A binder at this site has to cover aromatic and aliphatic side chains interspersed with charged ones, across a surface of helices, strands and loops. Burying the nonpolar groups also takes water away from their polar neighbours, which then need new partners.

The target was a polymerase nucleotidyl transferase domain-containing protein from Cellulomonadaceae, possibly just one domain of it: MDVSNPIADVVPSAHGPVLAVLASTSTPLTGRAVADLTRPRVSQPRVARILAQLTDSGLVDRTPAGAASLFSLNREHVAASAVAALTSLRHELWHRIAEHAGGWASPPDGVVVFGSTARGDGGIASDVDLLVIRPADVDTDDADWQANVTDLAARVTRWTGNPCEIVDRSRDELQVMAATGERLLSEIRRDGRAVVGSIALVPAPNAA

The starting binder was a nanobody (VHH): EVQLVESGGGLVQAGGSLRLSCVASGIIASLDFAAWYRQPPGNERDWVATIWREKSIYADSVKGRFTVSRDNAKNTLYLQMNSLEPEDTATYYCWDFDRNIWGQGTLVTVSS

Structure prediction before any mutation:
């Protein structure tokens, strides 16, 4: 899975980024606005050709607006739901992680995605990095807990094709890491996104 | 750029209900993956609920009492709060996962 542009796993052309922009809003956009919003960047002439193709297939609506045209995704097209699904694959991943971990007999206090995957700027070789915050009443050596953490990593790898790296810590262990100034905590607080629980469970590194 | 504005807070008696709103504004202002948090007086922000499309998950303390929902046409996230207790007193914030941005919050006070 190309974590910055997951649609490229299925649609390896510049149609992917164009469709992702159009799927992200109901606001009609000019071709220039679409080009400016594509990630990775697609040139305005190439966007214009793609929008013409998508208009011809009926997947994109073109509305004249003076000297310019406005473009929007035709959400009534039979392909529209598939486009929506393909342009939201990272969100599907986060939902699956949250749903899976929430179903454990002892659910984590929090699950935080961090690193390039959280920022949306990773590539096909990027790890999926997770902090899993263990409840205070679950021992580090608890066999069911460790089996659940191992299973989550294996499932994320199955769902994405990317290695999953899990940092398994209790809140007390996070406090120890903060007291020792571990750089990992500053990375997580800077870039982390809580899929379950709160980023506030991750203490700031203590320089005291 | 994109801003989040919460509203609907106020004073309510225990057992009452409130509906909070969070409106996203800006050029691309979708709330596809978003959450509600609350900060009780003198405490850290606590997670309340997360919504992705039509699916949602809740903190144990609010399950069965709170419902999160979204209106994509209005770029608005809602939190329906029922059977309110004094312990629900907090400033409530919405959070956009993708942009990592917060609203300014709306105060909910539940009196006994």
């Amino acid at each position: 899975m190309d974590v910055s542009n997951p649609i490229a796993d299925v649609v390896p052309s510049a149609h992917g980024p164009v469709l992702a922009v159009l799927a992200s809003t109901s606001t009609p956009l000019t071709g220039r606005a679409v080009a400016d919003l594509t990630r990775p960047r697609v040139s305005q002439p190439r966007v214009a050709r793609i929008l013409a193709q998508l208009t011809d297939s009926g997947l994109v609506d073109r509305t004249p607006a003076g000297a310019a045209s406005l473009f929007s995704l035709n959400r009534e097209h039979v392909a529209a739901s598939a486009v929506a699904a393909l342009t939201s694959l990272r969100h599907e991943l986060w939902h699956r992680i949250a749903e899976h971990a929430g179903g454990w007999a002892s659910p984590p206090d929090g699950v935080v995605v961090f690193g390039s995957t959280a920022r949306g700027d990773g590539g096909i070789a990027s790890d999926v990095d997770l902090l899993v915050i263990r409840p205070a009443d679950v021992d580090t050596d608890d066999a069911d807990w460790q089996a659940n953490v191992t299973d989550l990593a294996a499932r994320v790898t199955r769902w994405t094709g990317n290695p999953c790296e899990i940092v398994d810590r209790s809140r007390d262990e996070l406090q120890v890491m903060a007291a020792t100034g571990e750089r990992l905590l500053s990375e997580i607080r800077r870039d982390g996104r809580a899929v379950v629980g709160s980023i506030a469970l991750v203490p700031a590194p203590n320089a005291a | 750029e994109v801003q989040l504005v919460e509203s609907g807070g106020g004073l309510v008696q225990a057992g009452g209900s409130l509906r909070l709103s969070c409106v996203a504004s800006g050029i691309i202002a979708s709330l596809d993956f978003a959450a509600w948090y609350r900060q009780p007086p003198g405490n850290e922000r606590d997670w309340v609920a997360t919504i992705w499309r039509e699916k949602s998950i809740y903190a144990d303390s609010v399950k069965g009492r709170f419902t999160v929902s979204r209106d994509n046409a209005k770029n608005t996230l809602y939190l329906q709060m029922n059977s309110l207790e004094p312990e629900d007193t907090a400033t409530y914030y919405c959070w956009d996962f993708d942009r990592n941005i917060w609203g300014q919050g709306t105060l909910v006070t539940v009196s006994s």

All structures and binding effects described here were computed, not measured. Numbering runs sequentially along each chain rather than by an antibody scheme. Each trial changed the incumbent, the best binder so far, and the residues touched are always the target's.

## Trial 1: position 98

The binder's aspartate 98, a CDR3 residue that lay against the target's His91 and hydrogen-bonded to it, was changed to serine. Predicted affinity fell sharply, and the complex could not be modelled reliably. Serine may have lacked the reach or charge to replace the carboxylate.

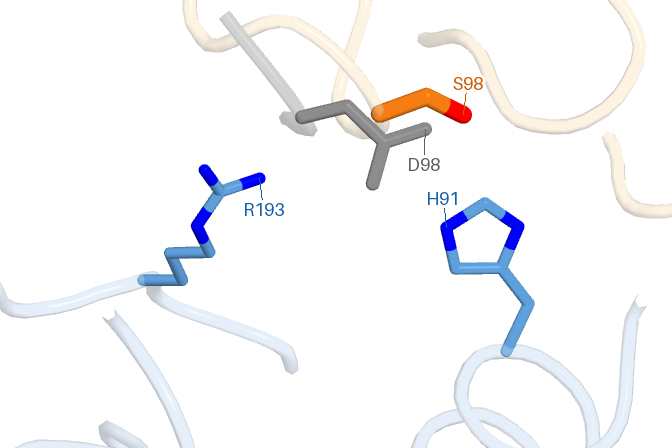
Aspartate 98 to serine beside target His91 and Arg193, with the old side chain gray, the new one orange and target residues blue. Here and below, any dashes link polar atoms that lie close in one sampled model; the text follows the consensus of the predictions, so the two can differ.

## Trial 2: positions 97 and 98

Phenylalanine 97 to tryptophan was paired with aspartate 98 to tyrosine. In CDR3, Phe97 had rested against Trp94, Arg193 and Val195, its backbone hydrogen-bonded to Arg193, while Asp98 engaged His91. The variant ranked far worse. Its placement was uncertain, though two larger side chains could have crowded the interface.

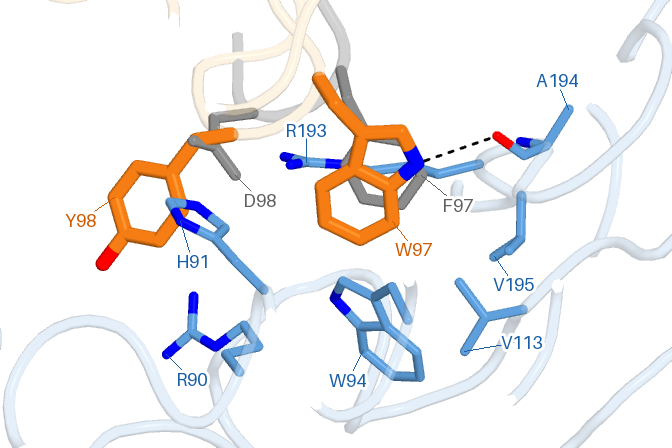
Phenylalanine 97 to tryptophan and aspartate 98 to tyrosine, near target His91, Trp94 and Arg193.

## Trial 3: position 97

Phenylalanine 97 to tyrosine added only a hydroxyl to the ring touching Trp94, Arg193 and Val195. It came out far behind in the prediction. No dependable contacts emerged, but the result suggests a snug, nonpolar space unsuited to a polar tip.

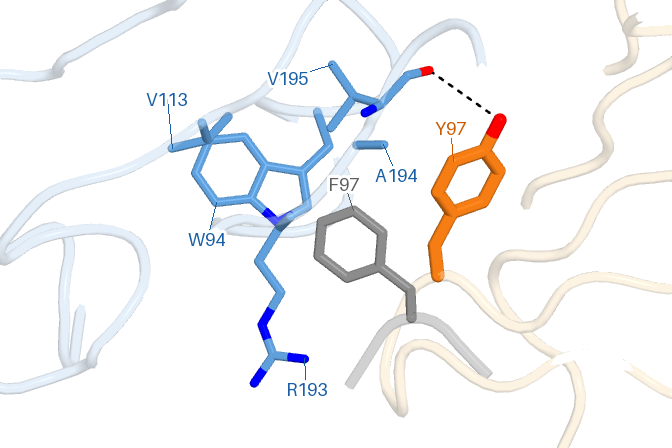
Phenylalanine 97 to tyrosine, among target Trp94, Val113, Arg193 and Val195.

## Trial 4: positions 52 and 95

Tryptophan 52 to asparagine removed a CDR2 ring from His91, Glu92 and His95, and tryptophan 95 to glutamate removed a CDR3 ring from Arg193. Predicted affinity fell steeply, leaving the binding mode unresolved. Losing either broad surface could have been responsible.

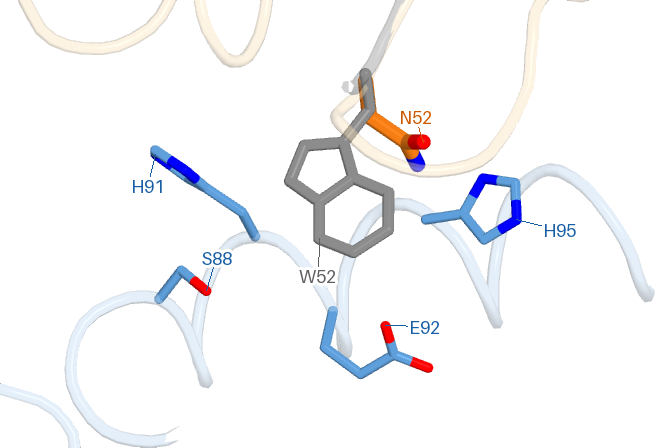
Tryptophan 52 to asparagine, overlaid on the incumbent's pose near target His91, Glu92 and His95.

## Trial 5: positions 33 and 97

Phenylalanine 33 to tyrosine altered a CDR1 contact with His91 and Trp94, while phenylalanine 97 to asparagine replaced another ring touching Trp94. The pair ranked much worse and gave no trustworthy structure. Both changes added polarity around the target's indole, which may have been costly to bury.

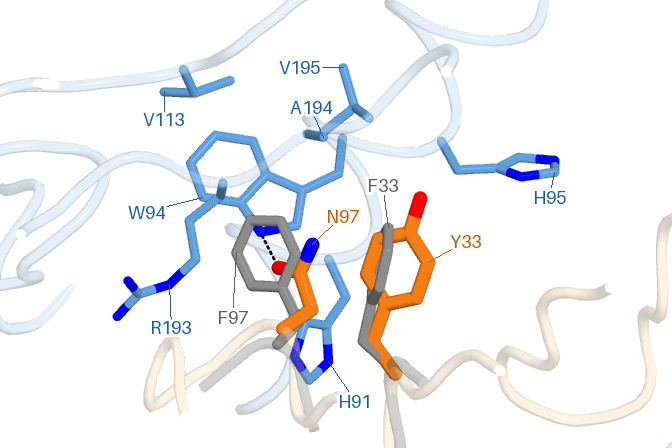
Phenylalanine 33 to tyrosine and phenylalanine 97 to asparagine, around target His91, Trp94 and Val195.

## Trial 6: positions 28 and 97

Isoleucine 28 to leucine reshaped a CDR1 contact with Ser24 and Leu37, and phenylalanine 97 to glutamine replaced the ring beside Trp94. The variant fell far behind in the prediction, with its docking unclear. An amide plausibly suited the nonpolar site poorly, although the leucine was not tested separately.

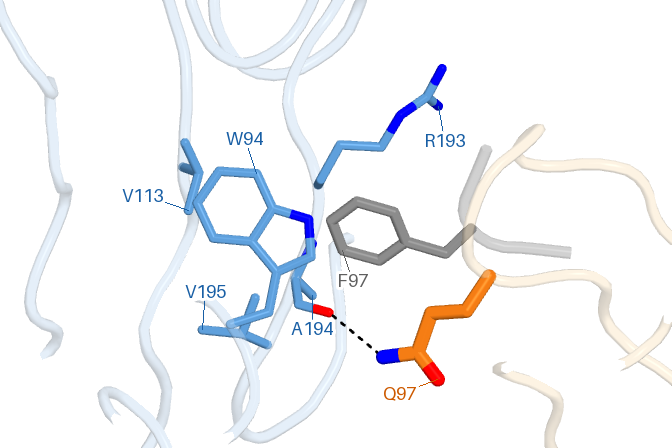
Phenylalanine 97 to glutamine, beside target Trp94, Val113 and Arg193.

## Trial 7: positions 33 and 97

Phenylalanine 33 to tyrosine came with phenylalanine 97 to proline, changing both rings that met Trp94. Predicted affinity dropped a long way, and no reliable complex resulted. Proline lacks a backbone NH and restricts the chain, so it may have disturbed the backbone bond to Arg193.

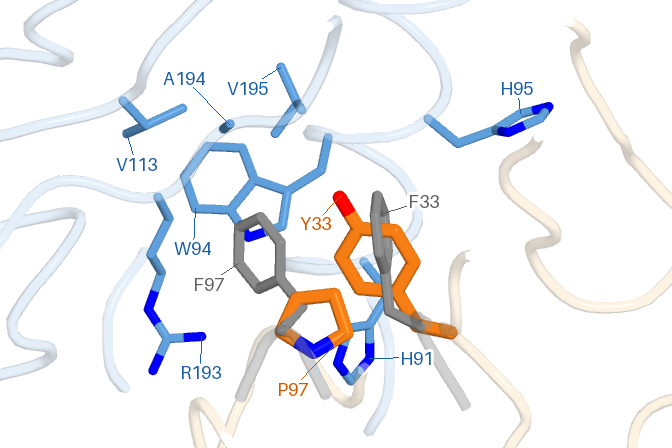
Phenylalanine 33 to tyrosine and phenylalanine 97 to proline, near target His91, Trp94 and Arg193.

## Trial 8: positions 30 and 97

Serine 30 to aspartate charged a CDR1 position that only grazed Ser24, and phenylalanine 97 to leucine replaced the ring against Trp94 and Arg193. This ranked far below the incumbent and could not be placed with certainty. Hydrophobicity without a flat ring may have been insufficient, though the new charge could also have hurt.

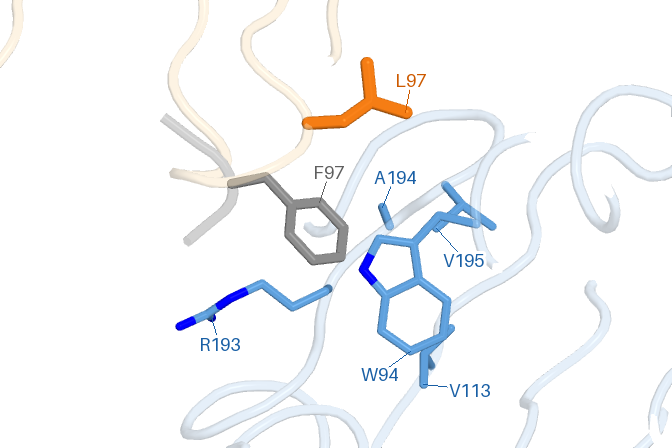
Phenylalanine 97 to leucine, among target Trp94, Arg193 and Val195.

## Trial 9: position 100

Asparagine 100 to aspartate put a negative charge on a CDR3 side chain lying against Arg193. Predicted affinity rose, and the variant became the incumbent. Asp100 kept the contact and added a salt bridge to Arg193, so charge pairing at nearly constant shape was the likely benefit. Elsewhere, the binder's Lys55 gained a salt bridge to Glu92, and its Ile28 lost contact with Ser24.

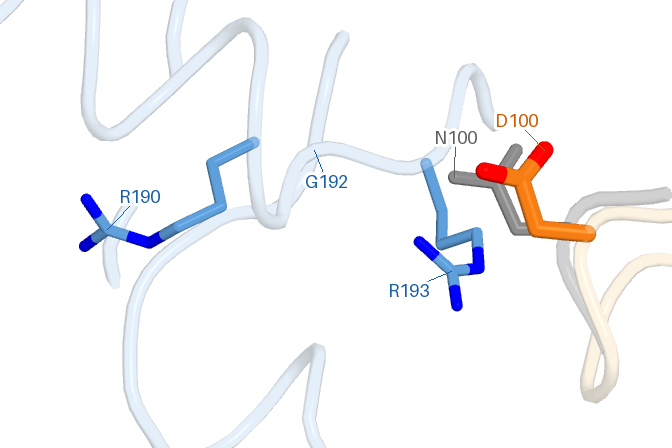
Asparagine 100 to aspartate, near target Arg190, Gly192 and Arg193.

## Trial 10: positions 98 and 100

Aspartate 98 to methionine was combined with aspartate 100 to tyrosine. Asp98 now paired with Arg90 as well as bonding to His91, and Asp100 paired with Arg193. The variant came out far behind in the prediction. Its contacts were indeterminate, but removing the partners of two target arginines is a plausible cause.

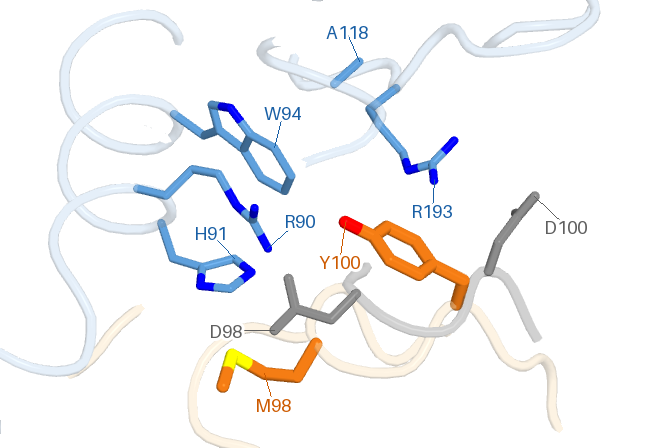
Aspartate 98 to methionine and aspartate 100 to tyrosine, beside target Arg90, His91 and Arg193.

## Trial 11: positions 29 and 97

Alanine 29 to isoleucine enlarged a CDR1 residue that brushed Thr25, and phenylalanine 97 to valine shrank the side chain against Trp94, Arg193 and Val195. The ranking was much worse, with no settled arrangement of the chains. Valine was probably too short to fill the ring's space, although the isoleucine may have contributed.

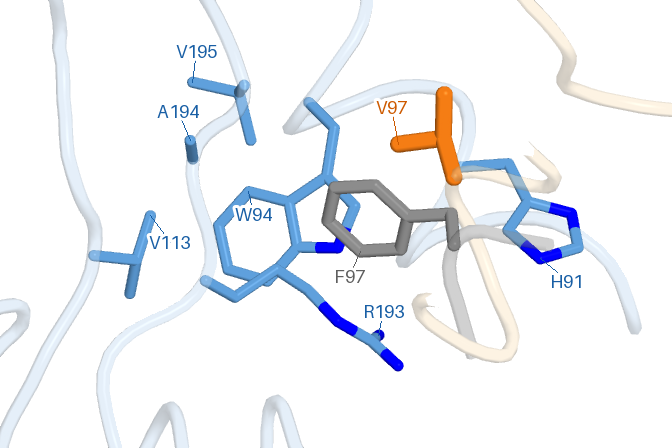
Phenylalanine 97 to valine, near target Trp94, Val113 and Arg193.

## Trial 12: positions 55 and 57

In CDR2, lysine 55 to glycine accompanied isoleucine 57 to tyrosine. Lys55 had paired with Glu92 and leaned on His95, whereas Ile57 scarcely reached His95, Ala98 and Val195. The variant ranked better, and both changes were kept.

Gly55 made no lasting contact, but Tyr57 settled against His95 and Ala98 and hydrogen-bonded to the Val195 backbone. The binder's Arg53 also reached Ala85, and its Asp98 backbone bonded to Arg193. Tyrosine's span from helix to strand may have outweighed the lost salt bridge, though neither change was isolated.

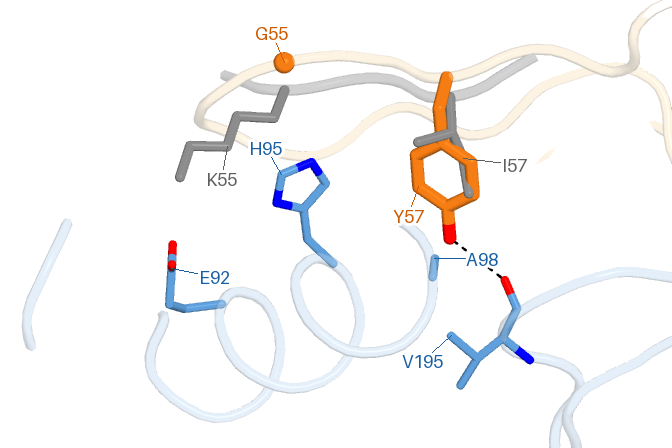
Lysine 55 to glycine and isoleucine 57 to tyrosine, with target Glu92, His95, Ala98 and Val195.

## Trial 13: position 52

Tryptophan 52 to glutamate replaced the ring covering His91, Glu92 and His95. Predicted affinity fell heavily, and the model offered no dependable interface. The likely costs were lost nonpolar surface and a negative charge near the target's Glu92.

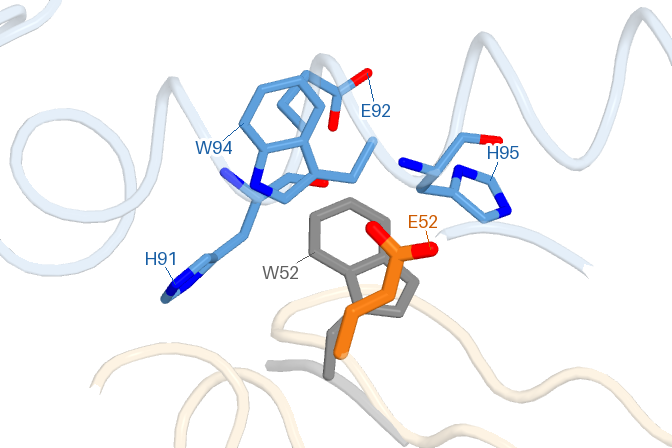
Tryptophan 52 to glutamate, overlaid on the incumbent's pose near target His91, Glu92 and His95.

## Trial 14: positions 52 and 54

Tryptophan 52 to isoleucine replaced the same ring over His91, Glu92 and His95, while glutamate 54 to arginine reversed the charge of a CDR2 residue without a stable contact. The pair came out ahead in the prediction and was carried forward.

Ile52 nestled against Trp94 and His95, and Arg54 lay along His95 and formed a salt bridge with Glu92. The two may have divided the nonpolar and charged surface between them, but their separate effects are unknown. The binder's Phe33 gained contact with Val195, and its Trp47 with Val196 and Ser198. Its Ser30 lost a bond to the Ser24 backbone, Arg53 left Ala85, and Tyr57 stopped packing against His95.

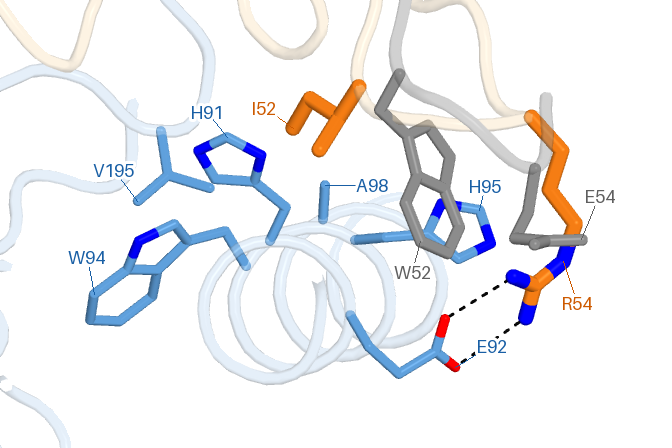
Tryptophan 52 to isoleucine and glutamate 54 to arginine, beside target Glu92, Trp94 and His95.

## Trial 15: position 57

Tyrosine 57 to asparagine shortened a residue that by now hydrogen-bonded to His95 and touched Ala98, Glu99 and Val196. It ranked far worse, and its orientation on the target was uncertain. Asparagine can hydrogen-bond too, but presumably lacked the ring's reach and surface.

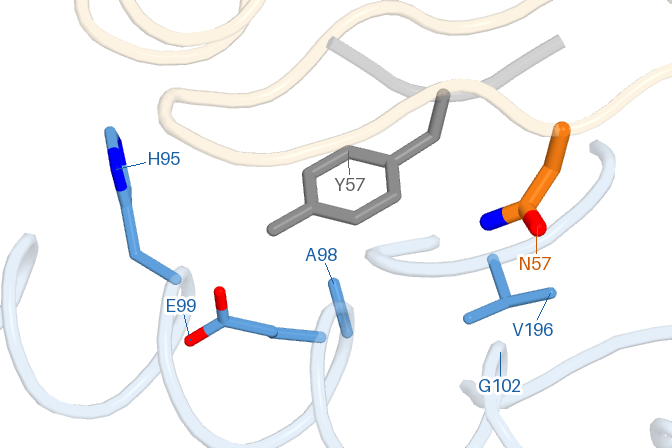
Tyrosine 57 to asparagine, near target His95, Ala98, Glu99 and Val196.

## Trial 16: positions 33 and 53

Phenylalanine 33 to tyrosine was joined by arginine 53 to glycine. Phe33 had touched His91, Trp94 and Val195; Arg53, in CDR2, had hydrogen-bonded to Ser88, lain against His91 and Glu92, and formed a salt bridge with the latter. Predicted affinity fell substantially.

Tyr33 still met His91 and Trp94 and hydrogen-bonded to the Val195 backbone, while Gly53 held no persistent contact. Losing the arginine's network is a likely cause, but Tyr33 appeared only in variants that ranked far worse and may share the blame.

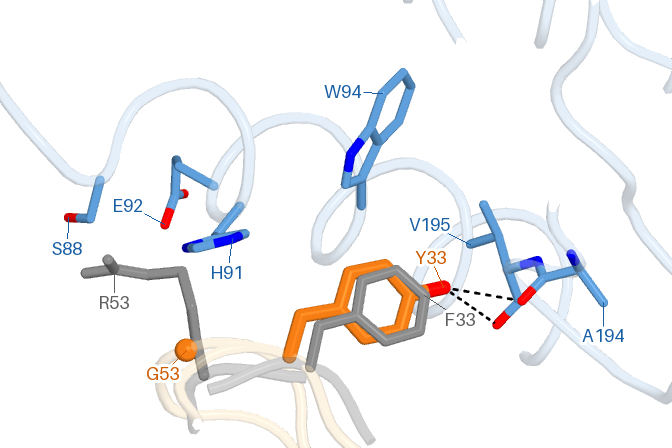
Phenylalanine 33 to tyrosine and arginine 53 to glycine, with target Ser88, His91, Glu92, Trp94 and Val195.

## Trial 17: positions 98 and 100

Aspartate 98 to tryptophan came with aspartate 100 to threonine. Asp98 had engaged Arg90, His91 and, through its backbone, Arg193, which Asp100 now only skimmed. The variant trailed far behind in the prediction, without a credible binding geometry. A bulky indole probably suited the polar surroundings of position 98 badly, though both changes removed a charge.

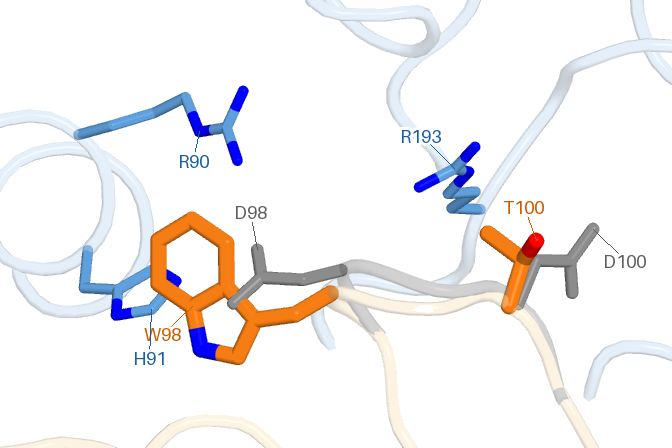
Aspartate 98 to tryptophan and aspartate 100 to threonine, overlaid on the incumbent's pose near target Arg90, His91 and Arg193.

## Trial 18: position 52

Isoleucine 52 to threonine made the side chain against Trp94 and His95 smaller and more polar. It ranked much worse, and its contacts could not be established. Together with the asparagine and glutamate variants, this suggests that the position needed substantial nonpolar surface.

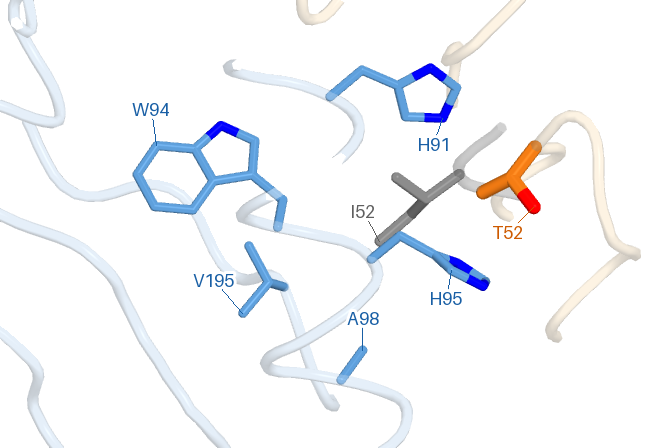
Isoleucine 52 to threonine, beside target His91, Trp94 and His95.

## The resulting design

The best design came from trial 14: EVQLVESGGGLVQAGGSLRLSCVASGIIASLDFAAWYRQPPGNERDWVATIIRRGSYYADSVKGRFTVSRDNAKNTLYLQMNSLEPEDTATYYCWDFDRDIWGQGTLVTVSS

It carried asparagine 100 to aspartate, lysine 55 to glycine, isoleucine 57 to tyrosine, tryptophan 52 to isoleucine and glutamate 54 to arginine. It ranked far better than the start, with a confidently predicted interface.

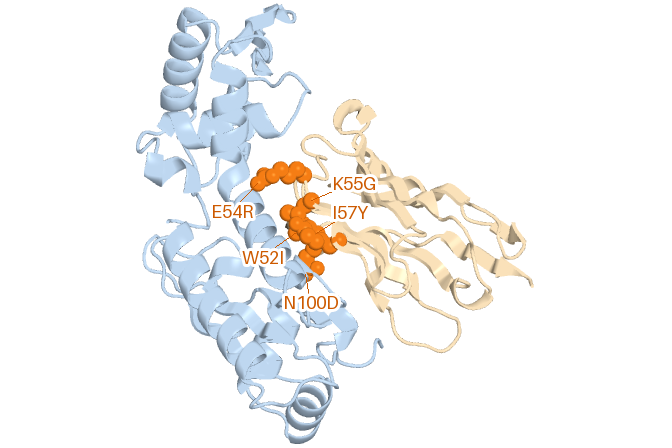
The final complex, with the target pale blue, the binder pale orange and side chains that differ from the start as orange spheres.

## What the predictions favored

The predictions favored nonpolar binder side chains around the target's Trp94: Phe97, Phe33 and a sizeable hydrophobe at 52. They also favored tyrosine at 57, reaching from helix to strand. Around this core they preferred complementary charges, with binder Asp98 facing Arg90 and His91, Arg53 and Arg54 facing Glu92, and Asp100 near Arg193, although that last contact ended up marginal. The binder's framework residues Tyr37, Arg45 and Trp47 held the target's Gly197–Ser198 loop but were never varied.

The clearest things to avoid were a hydroxyl on the ring at 97, small polar or acidic residues at 52, a short side chain at 57 and loss of the carboxylate at 98. Every variant that replaced Phe97 or Asp98 ranked far worse, though most carried a second change.